Side-chain replacements in an antibody Fv directed at a DUF1573 protein

The target is a DUF1573 domain-containing protein from Flavobacteriaceae: MKNFFAIMMFVFAGVAMNAQANMKFDTDVVDYGTIIQNADGVRTFKVTNTGNEDLIIKDIKSTCGCTVPQKPKGPIAPGATAEIKVKYDTKRLGPIRKTITVYANTENSPYPLKIKGMINKE

The starting Fv, with heavy and light chains each numbered sequentially, is: VH: EVQLVESGGGLVQPDGSLRLSCAVSGYSLTDQDEWNWIRQAPGKGLEWVASVDSDEDRDYNPSVKGRITISRDDSKNTFYLQMNSLRAEDTAVYYCARIVVISYSRGLGVWGQGTLVTVSS VL: DIQLTQSPSSLSASVGDRVTITCRASQSIDEFGISKLNWYQQKPGKAPKLLIYAADKLQSGVPSRFSGSGSGTDFTLTISSLQPEDFATYYCQQNYSYPPTFGQGTKVEIK

Predicted structure:
Amino acid sequence: MKNFFAIMMFVFAGVAMNAQANMKFDTDVVDYGTIIQNADGVRTFKVTNTGNEDLIIKDIKSTCGCTVPQKPKGPIAPGATAEIKVKYDTKRLGPIRKTITVYANTENSPYPLKIKGMINKE
Amino acid sequence: EVQLVESGGGLVQPDGSLRLSCAVSGYSLTDQDEWNWIRQAPGKGLEWVASVDSDEDRDYNPSVKGRITISRDDSKNTFYLQMNSLRAEDTAVYYCARIVVISYSRGLGVWGQGTLVTVSS
Amino acid sequence: DIQLTQSPSSLSASVGDRVTITCRASQSIDEFGISKLNWYQQKPGKAPKLLIYAADKLQSGVPSRFSGSGSGTDFTLTISSLQPEDFATYYCQQNYSYPPTFGQGTKVEIK
Repeated sequence: MKNFFAIMMFVFAGVAMNAQANMKFDTDVVDYGTIIQNADGVRTFKVTNTGNEDLIIKDIKSTCGCTVPQKPKGPIAPGATAEIKVKYDTKRLGPIRKTITVYANTENSPYPLKIKGMINKE
Repeated sequence: EVQLVESGGGLVQPDGSLRLSCAVSGYSLTDQDEWNWIRQAPGKGLEWVASVDSDEDRDYNPSVKGRITISRDDSKNTFYLQMNSLRAEDTAVYYCARIVVISYSRGLGVWGQGTLVTVSS
Repeated sequence: DIQLTQSPSSLSASVGDRVTITCRASQSIDEFGISKLNWYQQKPGKAPKLLIYAADKLQSGVPSRFSGSGSGTDFTLTISSLQPEDFATYYCQQNYSYPPTFGQGTKVEIK
């Protein structure tokens, strides 16, 4: 007379949630359209932190001195949105075609952004 | 260490042509940077001539309109200045230089030693 | 084009002197709170060497006796105690707007 114990091993596969930030941009491309020389060259990109850790933008690089980025102040909290400003030198005639690269504490870093447009003589 | 070495300078007659080369070592032209030519006439100051960037856009000083072309060959890690219809005022030492980007600031941080171009009849 | 005017065009000084060179831009060269002005040193027969960027930032390897100041249109390079190796020509340069331009230079000579 012996009772059989069936031991059911219940293995929980724990879901490990890594702390990380993530960049989500409303658009990767800002179009100046067709504008005249010396017009306002400032445009913005909107970035949202869709992660669960503070988003830190470490650096923003452009391909020439004609395109000047300004990163947001301080860290971007989870779920928050910030603006990255870019100024193009609108004294330069002809096509705008430039890359701005965002370096951050995210897996999708480095993140390329683009500006495009056309500058005509006034 | 990054080094830039110019070559192709020399004596040329008015209305002649020259091609200058800037050989780059210790750094790749394909990285996100700007490559420049700067010139200095004898006893004079510095003048920016042309640049090419990683988007392959080319910019020129208006003073060299239509006579000068900058180009790059990434397979040779070299960029070039093609100068045509040369004039006496083009006599100068020509430097190649690399932009260095530091905290949103840009400066010509690495220079070659220069190559002399003399335009004389 | 943005014109840069340096003063003086030349000066004579002795080792140990404090030397001041000014650069005046024809318009403001500030962007997002950063002055887009560089300083270069050039010795005879040599390429220029970057000393100062962003008006007041010292390039790596440059001695601390060099300093820059100013904003907007008025900028100054200072050498606090001139050394024998500092006799050279100094250029300011704007990297704010196309085309980039240089000042006419200031020659610092031995007295």

Every structure and effect reported here is a computed prediction, not a measurement.

(1) Heavy D55F replaces a CDR-H2 aspartate that hydrogen-bonds to target T63 and T99, including the T99 backbone. The predicted consequence for complex formation is a large loss, and the starting design remains the current lead. No reliable binding mode emerges, probably because a bulky ring cannot serve this small, polar site.

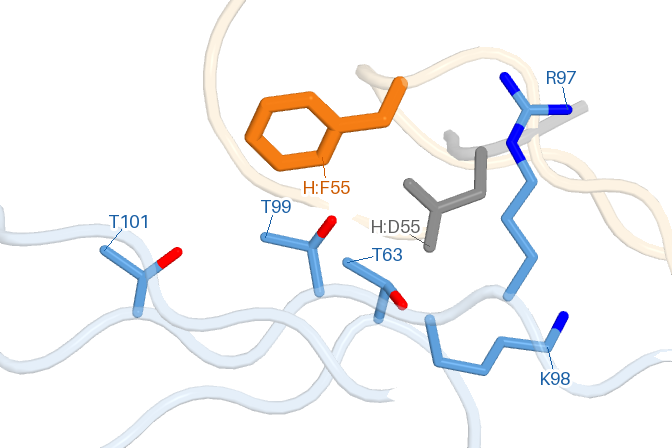
Heavy D55F near target T63 and T99, with the old side chain gray, the new one orange and target residues blue. Here and below, any dashes link polar atoms that lie close in one sampled model; the description keeps to bonds found in a majority of the models.

(2) Heavy D57E lengthens a CDR-H2 aspartate that lies against target K98 in a salt bridge. This variant is predicted to bind less tightly than the current lead. The glutamate still touches K98 but pairs with target R97 instead, suggesting that reach matters here as well as charge.

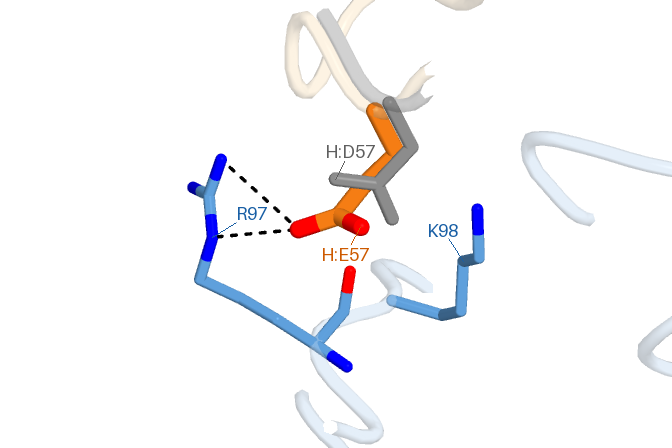
Heavy D57E beside target R97 and K98.

(3) The candidate is heavy Q32Y + heavy E34Q + heavy D55E + light S97E. Originally, heavy Q32 hydrogen-bonds to target T101, heavy D55 to target T63 and T99, and light S97 to target D89, while heavy E34 grazes target T63–G65. The combination is expected to lower affinity sharply. It cannot be placed with confidence; disturbing heavy D55 is a plausible but unisolated cause.

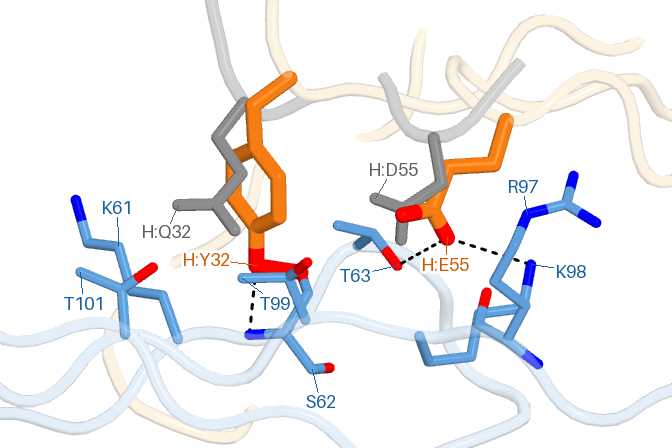
Heavy D55E + heavy Q32Y near target T63, T99 and T101.

(4) Heavy Y104F removes the hydroxyl from a CDR-H3 ring resting on target I60 and K71. Against the current lead, predicted binding is stronger, and the replacement is kept. The ring adds target D59 and Q70, while heavy E34, D55 and V101 settle against target C64, K98 and K61, respectively. A less polar ring may seat more snugly in this setting.

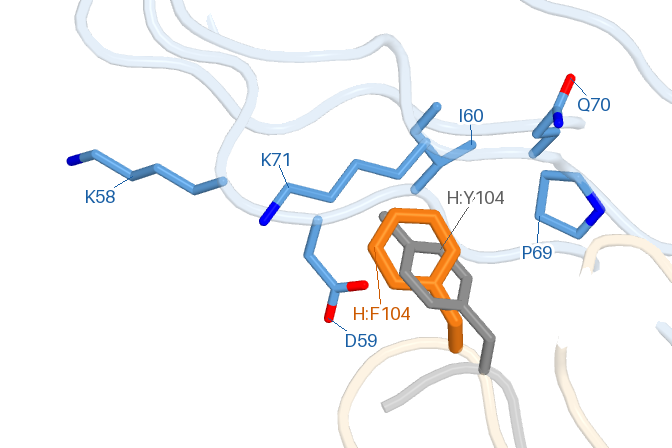
Heavy Y104F among target D59, I60, Q70 and K71.

(5) Heavy D53H alters a CDR-H2 aspartate that contacts target T63 and pairs with target K98. Were the binder to take it on, predicted binding would hardly change, so the lead stands. Histidine lies against target C64, while heavy D55 takes up a salt bridge to target K98 and heavy D57 gains one to target R92, which may offset the missing charge.

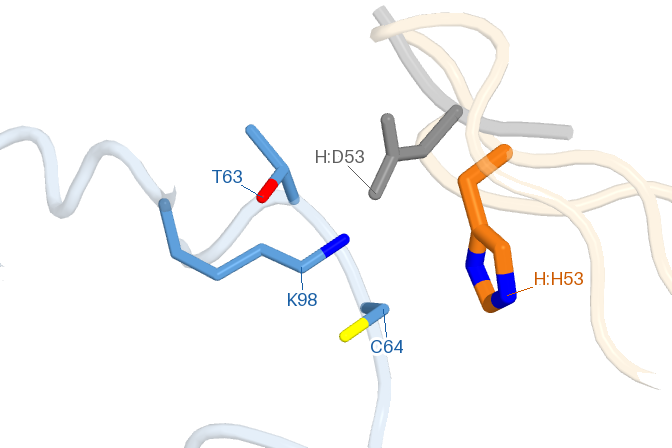
Heavy D53H with target T63, C64 and K98.

(6) The candidate is heavy I99K + heavy S103F + heavy F104Y + light E31S. In CDR-H3, I99 has no lasting contact, S103 brushes target D59 and F104 covers the patch around target I60; light E31 touches target V68 and pairs with target K87. The computed effect on binding is unfavorable. Neither the new tyrosine nor the lysine holds a contact, and the other two barely reach the target, so thinner packing may be responsible.

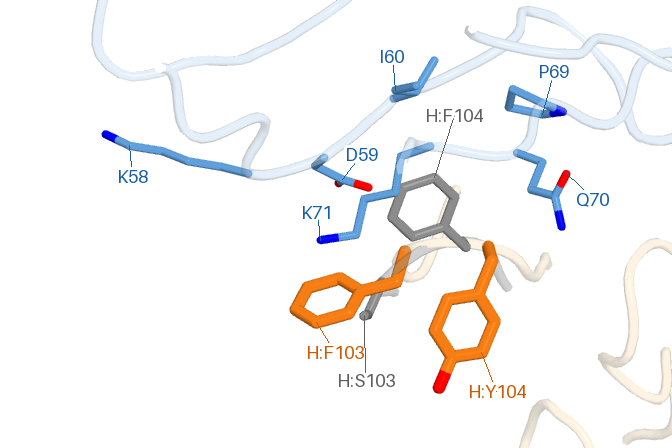
Heavy F104Y + heavy S103F near target D59, I60 and K71.

(7) Next is heavy D33N + heavy F104Y + heavy R106F + light P99A. Alongside the heavy F104 contacts, heavy D33 meets target S62 and T63, heavy R106 hydrogen-bonds to the target S62 backbone, and light P99 skims target K91. A loss in complex formation is predicted. The tyrosine bonds to the target K71 backbone, but the asparagine loosens, and heavy F106 merely rests on target G65 and V68. Losing the arginine's hydrogen bond may contribute.

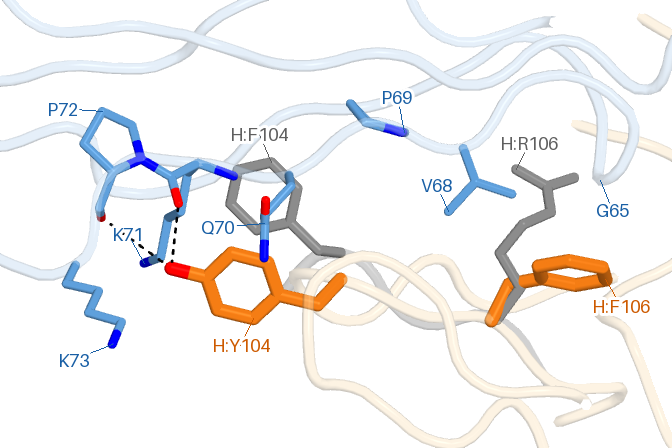
Heavy F104Y + heavy R106F near target G65, V68 and K71, with the old binder laid onto the new pose.

(8) Heavy D53T + heavy S103D + heavy F104M + light F32L changes a partner of target K98, a marginal serine and two interface rings. Light F32, in CDR-L1, spans target V68–Q70 and K85–K87. This variant is predicted to bind far less tightly than the current lead. Leucine retains only target Q70, methionine reaches only target P69 and Q70, and heavy D55 releases target T99. The damage is probably cumulative.

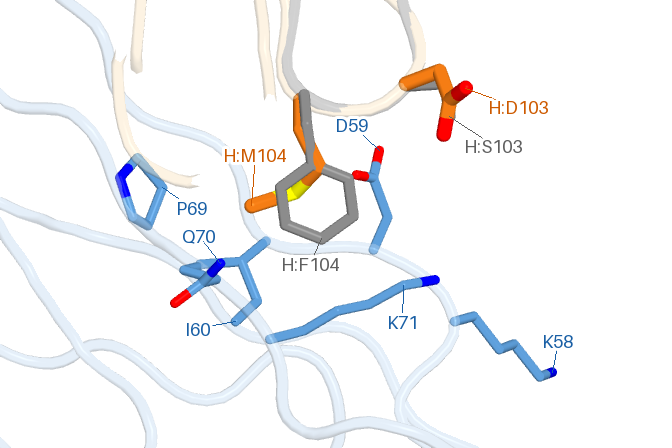
Heavy F104M + heavy S103D near target D59, P69 and Q70.

(9) Heavy E34D + heavy F104R + light E31N + light Y98Q replaces residues that lie, respectively, against target C64, the I60 patch, V68 and K87, and G65, C66 and R92. The set is expected to lower affinity. Aspartate and arginine make only glancing contact, asparagine offers target K87 a hydrogen bond, and glutamine loses target G65 and C66. Reduced packing is a likely cause, though no single replacement can be blamed.

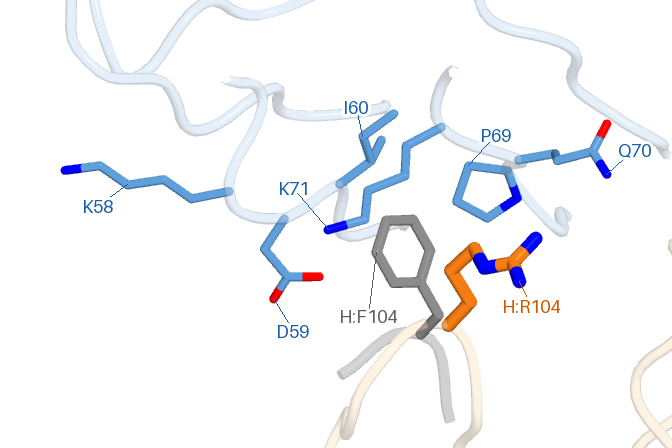
Heavy F104R among target D59, P69, Q70 and K71.

(10) The candidate is heavy E34I + heavy R106W + light F32D + light Y96D. The original heavy residues meet target S62–G65, light F32 lies across two target strands, and light Y96 hydrogen-bonds to target K87. Compared with the current lead, modelled binding is far weaker. No dependable pose is available to explain this, although a charge in place of the light F32 ring could be costly.

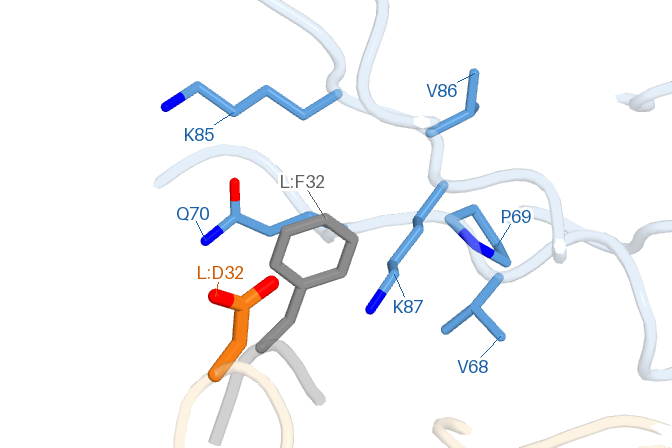
Light F32D near target V68, Q70 and K87, with the variant laid onto the earlier design's pose.

(11) Light S97E replaces a CDR-L3 serine that hydrogen-bonds to target D89. Were it adopted, the expected result would be essentially unchanged binding, and the lead stays as it is. Glutamate instead lies along target K91 in a salt bridge, apparently an even trade of polar contacts.

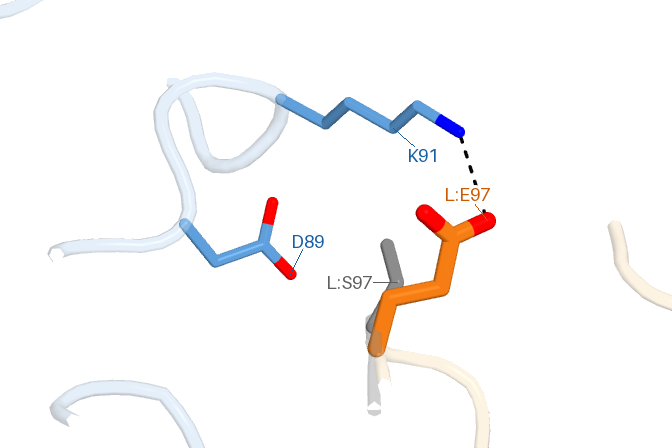
Light S97E beside target D89 and K91.

(12) Heavy D53T, now alone, removes the aspartate that touches target T63 and pairs with target K98. The predicted effect is unfavorable for binding. Threonine contacts target T63 and C64, but unlike in the histidine variant, heavy D55 gains no salt bridge to target K98. That lack of compensation may explain the difference.

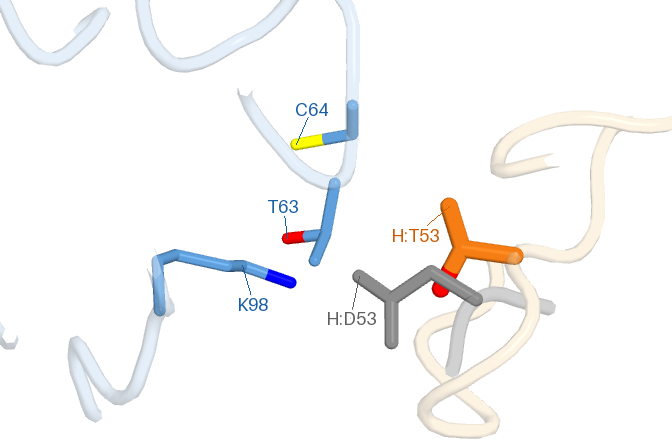
Heavy D53T with target T63, C64 and K98.

(13) Heavy D33E + heavy D59F + heavy R106K + light Y96K alters, in order, contacts with target S62 and T63, a salt bridge to target R92, and hydrogen bonds to target S62 and K87. For complex formation, the computed consequence is a loss. Heavy K106 preserves the arginine's contacts and heavy F59 meets target C64, C66 and R92, but the other two scarcely engage. Light K96 may also be repelled by target K87.

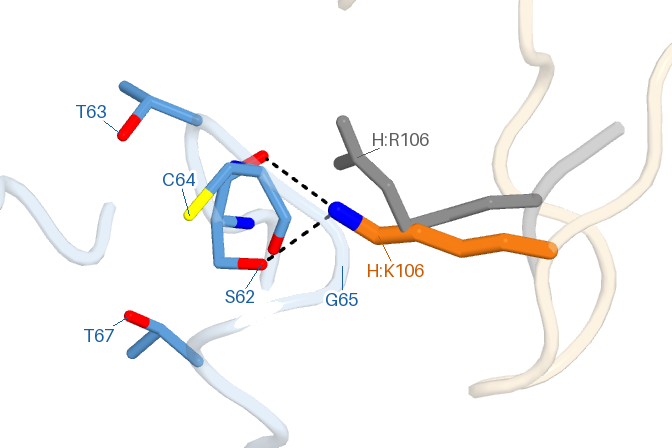
Heavy R106K beside target S62, C64 and G65.

(14) Heavy D33L + heavy F104L + heavy R106M + light Y96N revisits residues that engage target S62–G65, the I60 patch and K87. The variant is predicted to bind less tightly than the current lead. Heavy L104 covers only target I60 and P69, heavy L33 barely reaches the target, and the methionine and asparagine give up hydrogen bonds to target S62 and K87. Any of these losses could matter.

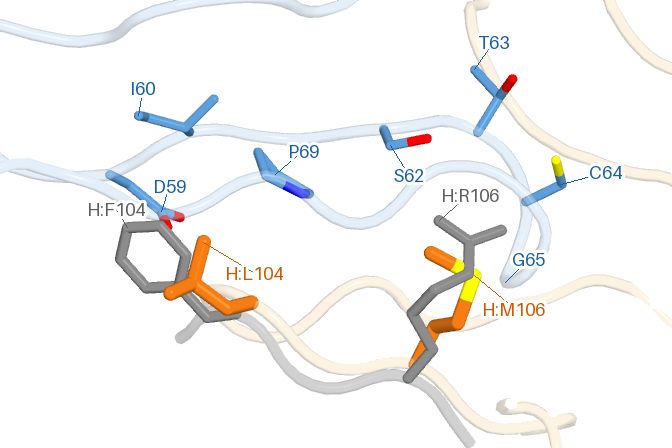
Heavy F104L + heavy R106M near target I60, C64, G65 and P69.

(15) Light E31V replaces the CDR-L1 glutamate that rests on target V68 and forms a salt bridge with target K87. It is expected to raise affinity and joins heavy Y104F in the lead. Valine touches both residues without the salt bridge, light F32 extends to target V42, and heavy R106 bonds to the target T63 backbone. Nonpolar contact with V68 and the lysine's hydrocarbon stem seems worth more here than charge pairing.

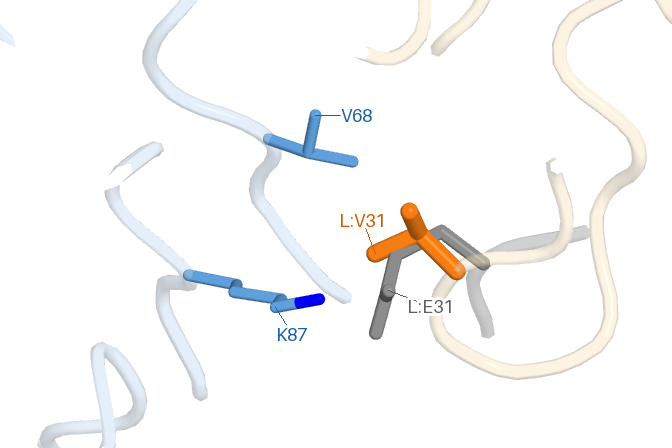
Light E31V against target V68 and K87.

(16) Heavy S54I enlarges a CDR-H2 serine that only skims target T63. Relative to the current lead, predicted binding is about equivalent, and the replacement is not retained. Isoleucine finds no stable partner, suggesting a peripheral position, and heavy Q32 loses its hydrogen bond to target T101 without evident net cost.

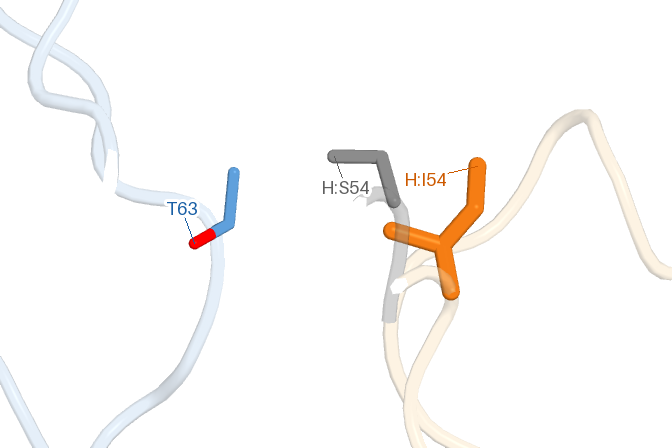
Heavy S54I near target T63.

(17) The candidate is heavy D59I + heavy V101E + heavy F104Y + light N95S. Beforehand, heavy D59 pairs with target R92, heavy V101 meets target K61, heavy F104 covers target D59, I60 and K71, and light N95 grazes target G65. Taking on all four gives a predicted improvement in binding, and they are kept. Isoleucine lies against target R92 and tyrosine against target I60, P69 and K71, while the glutamate and serine hardly touch. Heavy E34 gains a hydrogen bond to the target G65 backbone, and light Y98 reaches target K91. A small resettling may be responsible, but the contacts single out no replacement.

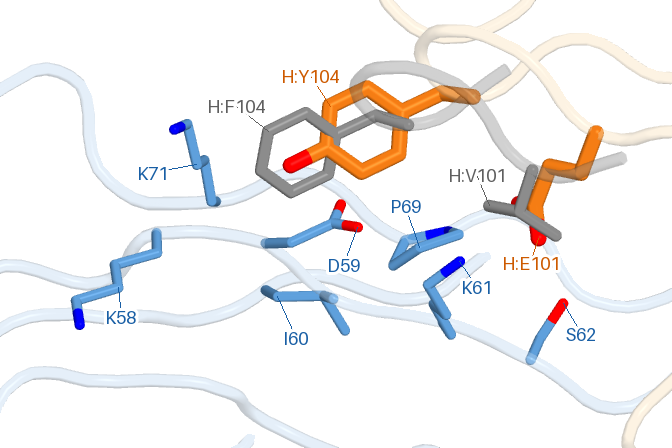
Heavy F104Y + heavy V101E near target I60, K61, P69 and K71.

The best design overall is candidate 17: VH: EVQLVESGGGLVQPDGSLRLSCAVSGYSLTDQDEWNWIRQAPGKGLEWVASVDSDEDRIYNPSVKGRITISRDDSKNTFYLQMNSLRAEDTAVYYCARIVEISYSRGLGVWGQGTLVTVSS VL: DIQLTQSPSSLSASVGDRVTITCRASQSIDVFGISKLNWYQQKPGKAPKLLIYAADKLQSGVPSRFSGSGSGTDFTLTISSLQPEDFATYYCQQSYSYPPTFGQGTKVEIK

It carries heavy D59I + heavy V101E + light E31V + light N95S, with heavy position 104 back at its original tyrosine. Its predicted binding is far better than that of the starting design, and its interface is modelled with moderate confidence.

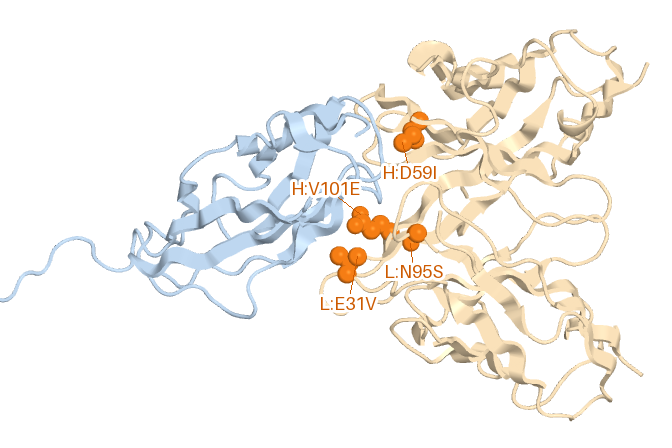
The final complex, with the target pale blue, the binder pale orange and side chains that differ from the start as orange spheres.

Taken together, the predictions favor short acidic side chains at heavy 53, 55 and 57, facing target T63, R97, K98 and T99. Histidine is tolerated at heavy 53, but threonine there, phenylalanine at heavy 55 and glutamate at heavy 57 are best avoided.

They also favor valine at light 31, against target V68 and K87, and aromatic rings at light 32 and heavy 104. Phenylalanine outperforms tyrosine at heavy 104 as a lone replacement, yet the best design has tyrosine, so the choice may depend on context. Heavy R106 supplies a hydrogen bond to the target S62 backbone, and light Y98 rests on target K91 and R92. Candidates lacking any of these rings or the arginine all fare worse, which argues for keeping them, although each carried other replacements too.

Not every salt bridge needs preserving: branched nonpolar residues serve beside target K87 and, in combination, R92, while a new bridge from light 97 to target K91 brings no predicted gain. The favored binder keeps its CDR-H2 aspartate cluster and meets the target strands around I60, V68 and K87 with aromatic and compact nonpolar side chains.